Scientist: Our target is a bacterial protein of the PspA/IM30 family, and the site is one face of a long helix.

The target sequence is: MSKLWDDLKQNMKEWSSAAVEKAEEVSKVAVAKTEELTKISKIKLEIHQLQRDRRKQQEALGKLVYGQAKDNNMVNFTGNTEFYSHVEEIESISSVISEKEKEIEKIKDEYNIQESEVSANMEEAQVKDELSEAGEIKDSPESE

The starting minibinder is: QHSHNLSEEEKEIIKQLKIILSILKTILPILEKAFKRSPSPKIGKKIRTIKRRIRFIEKILAEYQ

Computed backbone of the complex, before any changes:
Amino acid sequence: MSKLWDDLKQNMKEWSSAAVEKAEEVSKVAVAKTEELTKISKIKLEIHQLQRDRRKQQEALGKLVYGQAKDNNMVNFTGNTEFYSHVEEIESISSVISEKEKEIEKIKDEYNIQESEVSANMEEAQVKDELSEAGEIKDSPESE
Amino acid sequence: QHSHNLSEEEKEIIKQLKIILSILKTILPILEKAFKRSPSPKIGKKIRTIKRRIRFIEKILAEYQ
Repeated sequence: MSKLWDDLKQNMKEWSSAAVEKAEEVSKVAVAKTEELTKISKIKLEIHQLQRDRRKQQEALGKLVYGQAKDNNMVNFTGNTEFYSHVEEIESISSVISEKEKEIEKIKDEYNIQESEVSANMEEAQVKDELSEAGEIKDSPESE
Repeated sequence: QHSHNLSEEEKEIIKQLKIILSILKTILPILEKAFKRSPSPKIGKKIRTIKRRIRFIEKILAEYQ
């Protein structure tokens, strides 16, 4: 085992209680922010999938209408179950997208309150963290 | 499954999730060291939350290979 790894292990043993408290404070910010971003990202991906599904329904509706207008002298769509099935699906998908967009805004509002409180704490921690190197571990993946 | 028809916006979201995953995997061992040095319920809860979030993000990314 190299001397470098032995030195790293010894330095980890010498963590101060102040470094532990700093690590907890920093992790609180990172956990909250990554949680917000992860939730929003998942919902945005779901919205994109729903938008593709809606486009497929809109395309199917357009093909139906064009074919009936071209080949049949269509008067209206009364009683056309295929037509209204597409309309209902498009409206259903649009409603789900709208609810997911509202959920994104709710998440942003919730985390803006938390972020404002955490940012004030982070400003204090950043000053002390720059003066205290004991709280920052240099186990970077690039050290290999 | 999804990877062939992703929009540019979806590709950017996937990239951001990978960055988040990297951040969480960097923080996790730091918190585990802090917990070993000074056990506390707050740090323990964060460790469990981070592990759960990592698995959640990995599941999402697996769908988009």

How do they fit together?

Colleague: Two binder helices lie along the target from Val20 to Arg52, covering nonpolar side chains such as its Val31 and Leu45, with charged residues alongside. Every complex here is a model, so every binding outcome is a prediction rather than a measurement.

Scientist: Evaluate the binder mutations H2V, I27Y and I57L: better, worse or equivalent?

Colleague: Far worse than the start, by prediction. Originally, the binder's N-terminal His2 grazes target Gln49, its first-helix Ile27 grazes target Ala30, and its second-helix Ile57 rests on target Thr38. The variant has no reliable pose, so blame is hard to place.

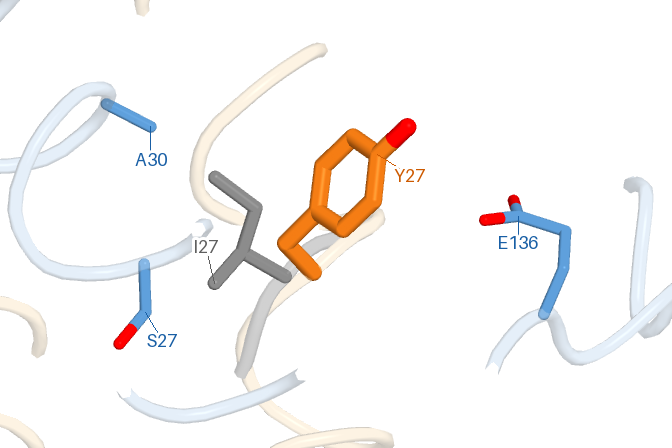
I27Y on the earlier pose near target Ser27 and Ala30, with the old side chain gray, the new one orange and target residues blue. Here and below, any dashes link polar atoms that lie close in one sampled model; the text follows the consensus of the predictions, so the two can differ.

Scientist: How do R37S, S38D and R53Q alter recognition?

Colleague: Predicted recognition improves, making this the working design. On the binder's second helix, Gln53 trades arginine's salt bridge with target Glu35 for a hydrogen bond to target Thr34, while still touching Glu35. The shorter, neutral amide may fit better, though all three mutations share the result. Binder position 37 still only brushes target Ser16, and loop position 38 loses its packing on target Val20.

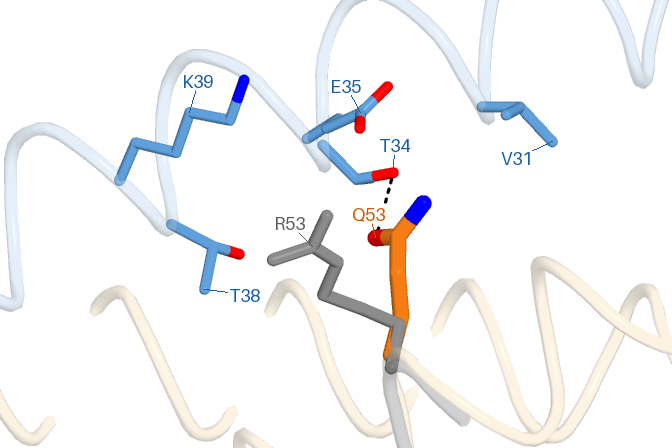
R53Q beside target Thr34, Glu35 and Thr38.

Scientist: Would S37E and Q53A help or hurt?

Colleague: Hurt badly, the models say, with no dependable pose left. Alanine cannot make binder Gln53's hydrogen bond to target Thr34. That is a plausible cause, but the charge added at the end of the first helix could also matter.

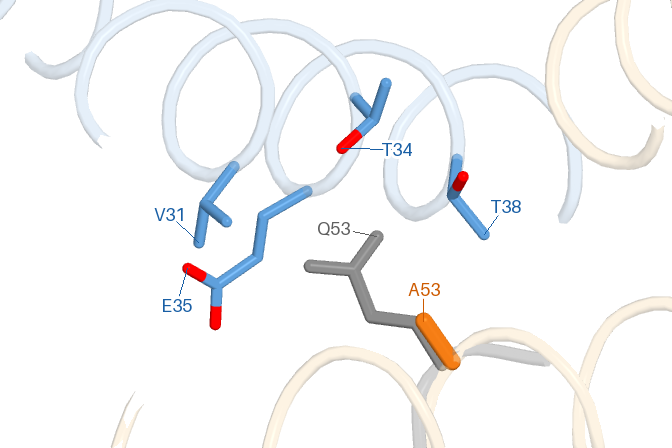
Q53A on the earlier pose near target Thr34 and Glu35.

Scientist: Before I order L31A with Q53R, does it hurt binding?

Colleague: Yes, predicted binding suffers greatly. Shrinking first-helix Leu31 removes its packing on target Ser27. Binder Arg53 pairs with target Glu35 and bonds to the backbone of target Val31, but lacks the Thr34 bond. The pose shifts, and binder Ile14 leaves target Leu45.

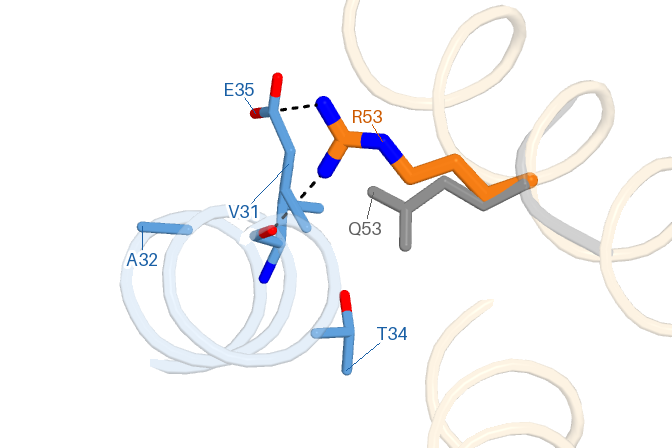
Q53R near target Val31, Thr34 and Glu35, with the old binder laid onto the new pose.

Scientist: Is E10I with K46D better, worse or equivalent?

Colleague: Much worse in the prediction, which finds no trustworthy pose. First-helix Glu10 lies against target Leu45 and His48 and forms a salt bridge with target Arg52, which isoleucine cannot do. On the second helix, aspartate replaces a lysine touching target Glu24, Ser27 and Lys28, and might repel Glu24.

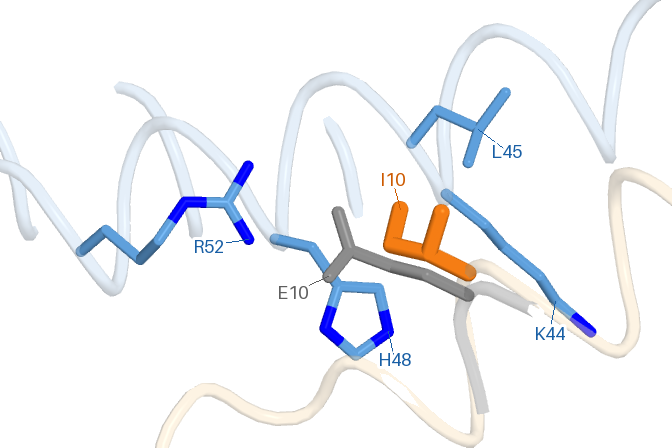
E10I on the earlier pose near target Leu45, His48 and Arg52.

Scientist: What do T49Y and F56M, both on the second helix, do to recognition?

Colleague: Computed recognition worsens. Where threonine only skims target Val31, tyrosine packs on it and hydrogen-bonds to target Glu35. But methionine keeps only phenylalanine's contact with target Thr38, losing target Lys42. Perhaps the flat ring matters more than the new bond.

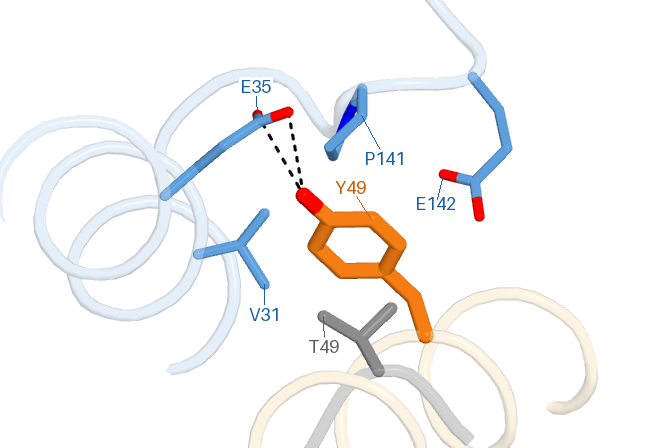
T49Y beside target Val31 and Glu35.

Scientist: Do L31F, A34E and Y64Q help or hurt?

Colleague: They are predicted to hurt a great deal. On the first helix, Phe31 keeps target Ser27 and adds Ala23, while Glu34 loses alanine's faint touch on target Val20. Near the binder's C-terminus, Gln64 still meets target Leu45, though an amide probably covers leucine less well than a ring. Binder Ile27 gains packing on target Ser27, and binder Lys46 leaves target Lys28.

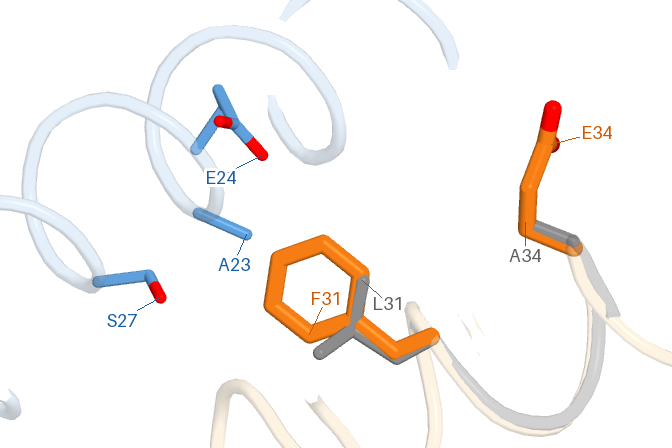
L31F and A34E near target Ala23, Glu24 and Ser27, with the old binder laid onto the new pose.

Scientist: If I order K46L with R52I, does binding suffer?

Colleague: No, predicted binding improves, and this becomes the working design. Binder Leu46 keeps lysine's contacts with target Glu24, Ser27 and Lys28 and adds Val31. I infer that leucine suits the valine and removes a positive charge beside Lys28. Binder position 52, also on the second helix, has no lasting contact either way, but could contribute indirectly.

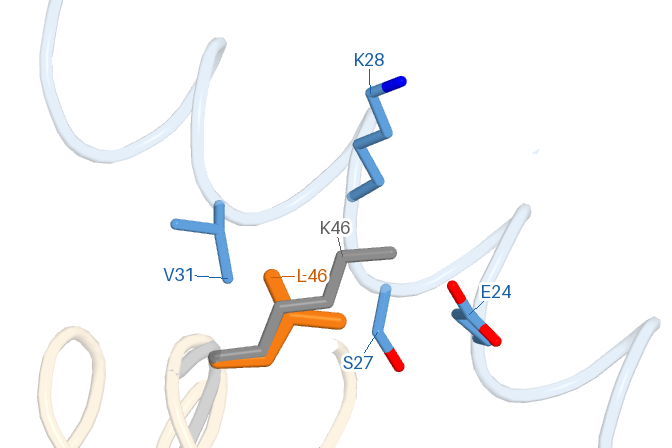
K46L among target Glu24, Ser27, Lys28 and Val31, with the old binder laid onto the new pose.

Scientist: Evaluate F35Y with K42R.

Colleague: About equivalent as modelled, so neither is kept. Early in the binder's second helix, Arg42 keeps lysine's packing on target Glu24 and adds a salt bridge, possibly too exposed to water to count for much. First-helix position 35 makes no regular contact with either ring.

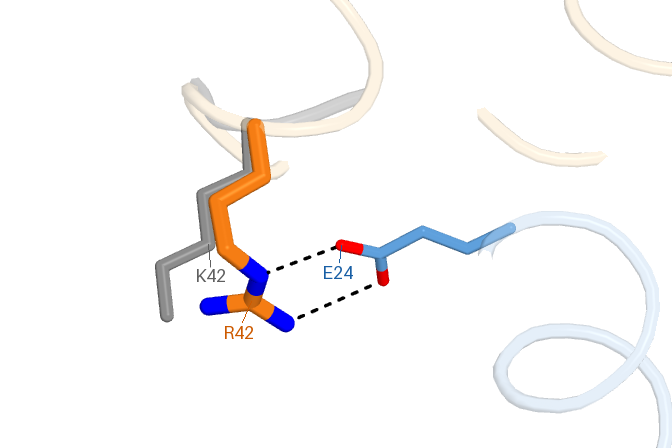
K42R beside target Glu24.

Scientist: How does recognition change with P29I, F35Y and K42R together?

Colleague: It is predicted to stay about level, so we keep the working design. First-helix positions 29 and 35 stay off the target, and binder Arg42 again pairs with target Glu24. Binder Ile27 settles on target Ser27, while binder Leu46 and Thr49 lose target Val31. So Leu46's valine contact may not be the whole story behind the earlier gain.

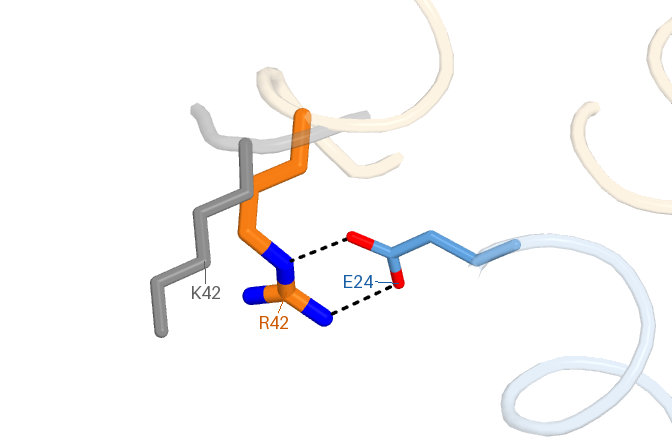
K42R with target Glu24.

Scientist: Would I27V, F35Y and Q53R help or hurt?

Colleague: Hurt, by prediction. Binder Val27 packs on target Ser27, which isoleucine only skims, and Tyr35 stays clear. In the working design, Gln53 bonds to target Thr34 and the backbone of target Val31. Arginine gives up those bonds to lie on target Glu35 and Thr38, a likely cost. Binder Thr49 also leaves Val31.

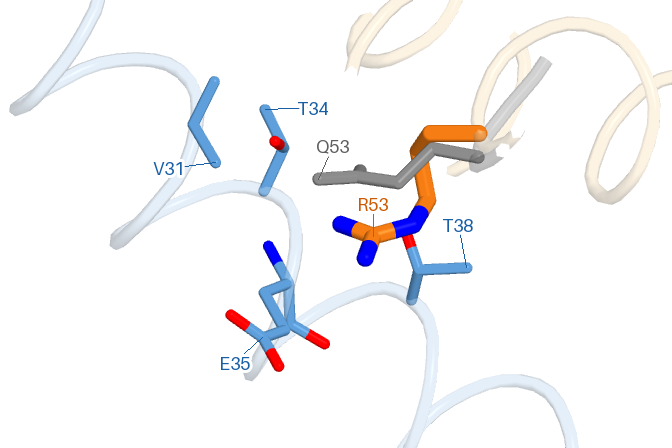
Q53R among target Val31, Thr34, Glu35 and Thr38.

Scientist: Before E9L and I60E go on the order sheet, do they hurt binding?

Colleague: Yes, severely in the models, and the binder adopts a different pose. First-helix Glu9 hydrogen-bonds to target His48; leucine cannot, and lands on target Lys44. Second-helix Ile60 packs on target Lys42, but glutamate makes no stable contact despite the opposite charge. That lysine may serve mainly as a hydrocarbon surface.

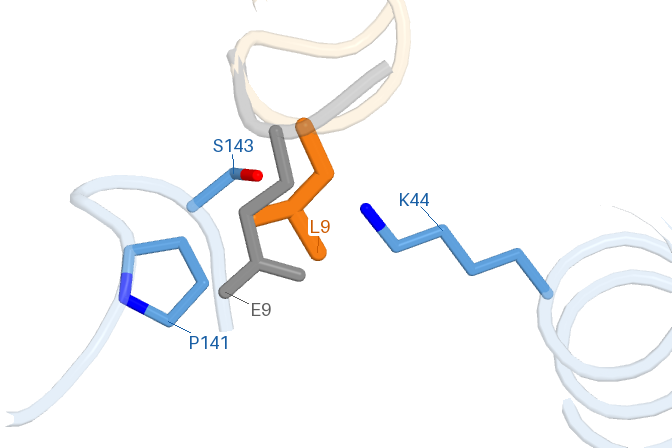
E9L near target Lys44, with the old binder laid onto the new pose.

Scientist: Is I13F with L46V better, worse or equivalent?

Colleague: Far worse by prediction, without a credible pose. First-helix Ile13 nestles among target Ser41, Lys44 and Leu45, where a ring may be too bulky. At binder position 46, valine is shorter and less helix-friendly than leucine, and may not span target Glu24 to Val31.

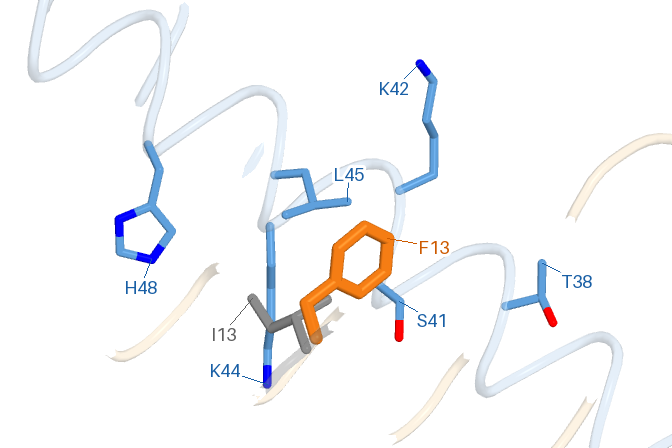
I13F on the earlier pose near target Ser41, Lys44 and Leu45.

Scientist: How do A34L, G44A and Q53R affect recognition?

Colleague: Modelled recognition worsens. Binder position 34 packs on target Val20 as either alanine or leucine, and second-helix position 44 stays out of contact. Binder Arg53 forms the salt bridge with target Glu35 but loses glutamine's bonds to Val31 and Thr34. Every return to arginine so far has fared worse, though always alongside other mutations.

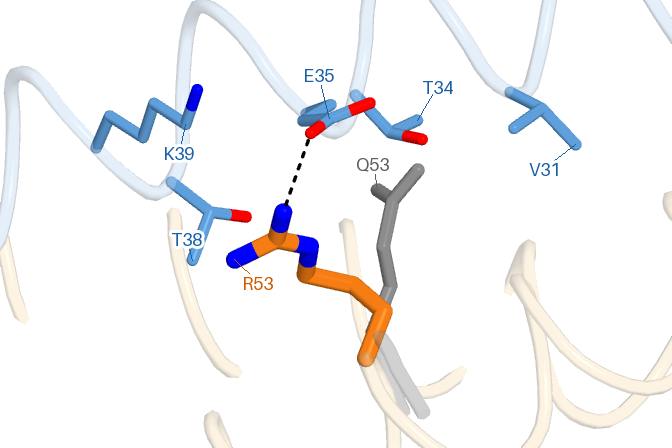
Q53R near target Val31, Thr34, Glu35 and Thr38.

Scientist: Would E12G and D38K help or hurt?

Colleague: Neither, really, in the prediction, so they are not carried forward. First-helix position 12 stays off the target. In the binder's loop, Lys38 hydrogen-bonds to target Ser17 and packs on Val20, which aspartate hardly reaches. These peripheral contacts may be worth little, or glycine may offset them by loosening the helix.

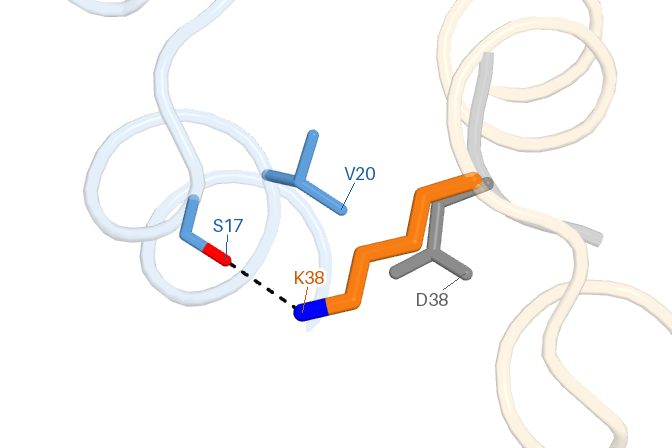
D38K near target Ser17 and Val20, with the old binder laid onto the new pose.

Scientist: Would ordering I50F with E63W cost me any binding?

Colleague: Yes, a large loss is predicted. On the second helix, Phe50 keeps target Val31 and adds Ser27, while Trp63 loses glutamate's slight contact with target Lys42. Elsewhere, binder Ile14, Ile43 and Leu46 let go of target Leu45, Glu24 and Val31, respectively. The extra bulk may disturb how both helices sit.

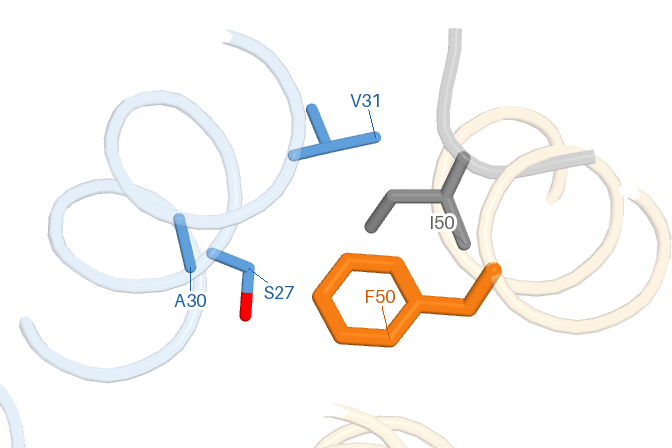
I50F beside target Ser27, Ala30 and Val31.

Scientist: Evaluate H2F, L17I and I27N.

Colleague: A far worse predicted binder, with a shifted pose. First-helix Leu17 rests on target Thr38 and Ser41, whereas isoleucine, branching closer to the backbone, meets target Leu37. Binder Asn27 reaches target Ala23, and Phe2 only brushes target His48. Binder Glu9 abandons His48 for salt bridges with target Lys44 and Lys108, and binder Glu10 leaves target Leu45. The new charge pairs apparently cannot replace the original fit.

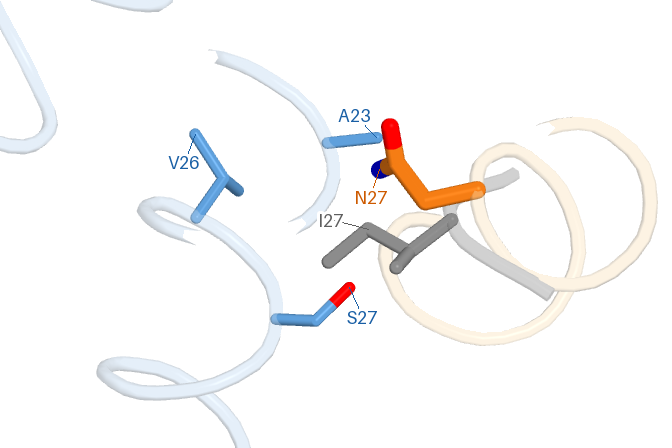
I27N near target Ala23, Val26 and Ser27, with the old binder laid onto the new pose.

Scientist: How do Q16A, I43T and I57F alter recognition?

Colleague: Predicted recognition worsens sharply, and no convincing pose emerges. First-helix Gln16 only skims target Leu37 and Ser41. On the second helix, Ile43 packs on target Glu24 and Ile57 on target Thr38. Threonine offers less nonpolar surface and phenylalanine may crowd its spot, but I cannot separate their effects.

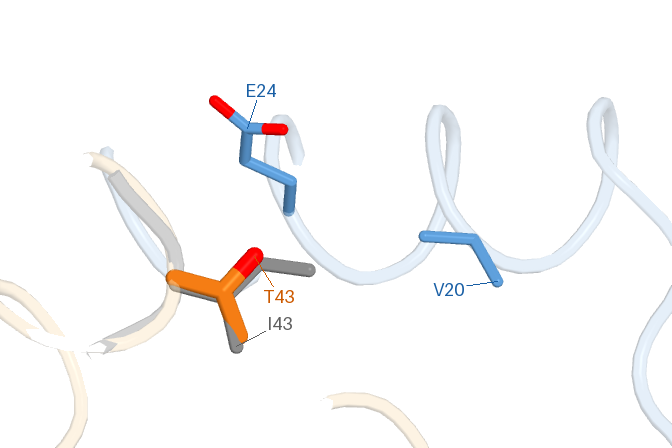
I43T on the earlier pose near target Val20 and Glu24.

Scientist: Which design comes out best overall?

Colleague: The working design from round eight, carrying R37S, S38D, K46L, R52I and R53Q. It is predicted to bind better than the start, and its interface is modelled with confidence.

Its sequence is: QHSHNLSEEEKEIIKQLKIILSILKTILPILEKAFKSDPSPKIGKLIRTIKIQIRFIEKILAEYQ

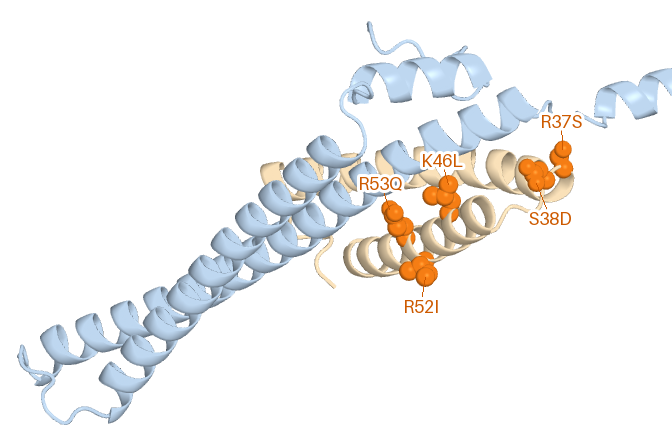
The final complex, with the target pale blue, the binder pale orange and side chains that differ from the start as orange spheres.

Scientist: So what does this target want from a binder?

Colleague: The predictions favor a closely fitted, mostly nonpolar face. On the binder's first helix, Ile13, Ile14, Leu17, Ile20, Leu24 and Leu31 cover the target from Leu45 back to Ser27. On the second, Ile43, Leu46 and Ile50 cover target Glu24 to Val31, while Phe56, Ile57, Ile60 and Tyr64 cover target Thr38, Lys42 and Leu45.

They also favor a few well-placed polar groups: binder Glu9 and Glu10 facing target His48 and Arg52, and a neutral Gln53 bonding to target Thr34 and the Val31 backbone. Binder positions 29, 35, 38 and 42 tolerate the changes tried.

Because the mutations come in groups, the cautions are inferences. Avoid aromatic bulk at binder positions 13, 50 and 57, smaller side chains at 31, 43 and 46, and acids at 46 and 60. Keep the glutamates at 9 and 10, and avoid trading Gln53's hydrogen bonds for a salt bridge.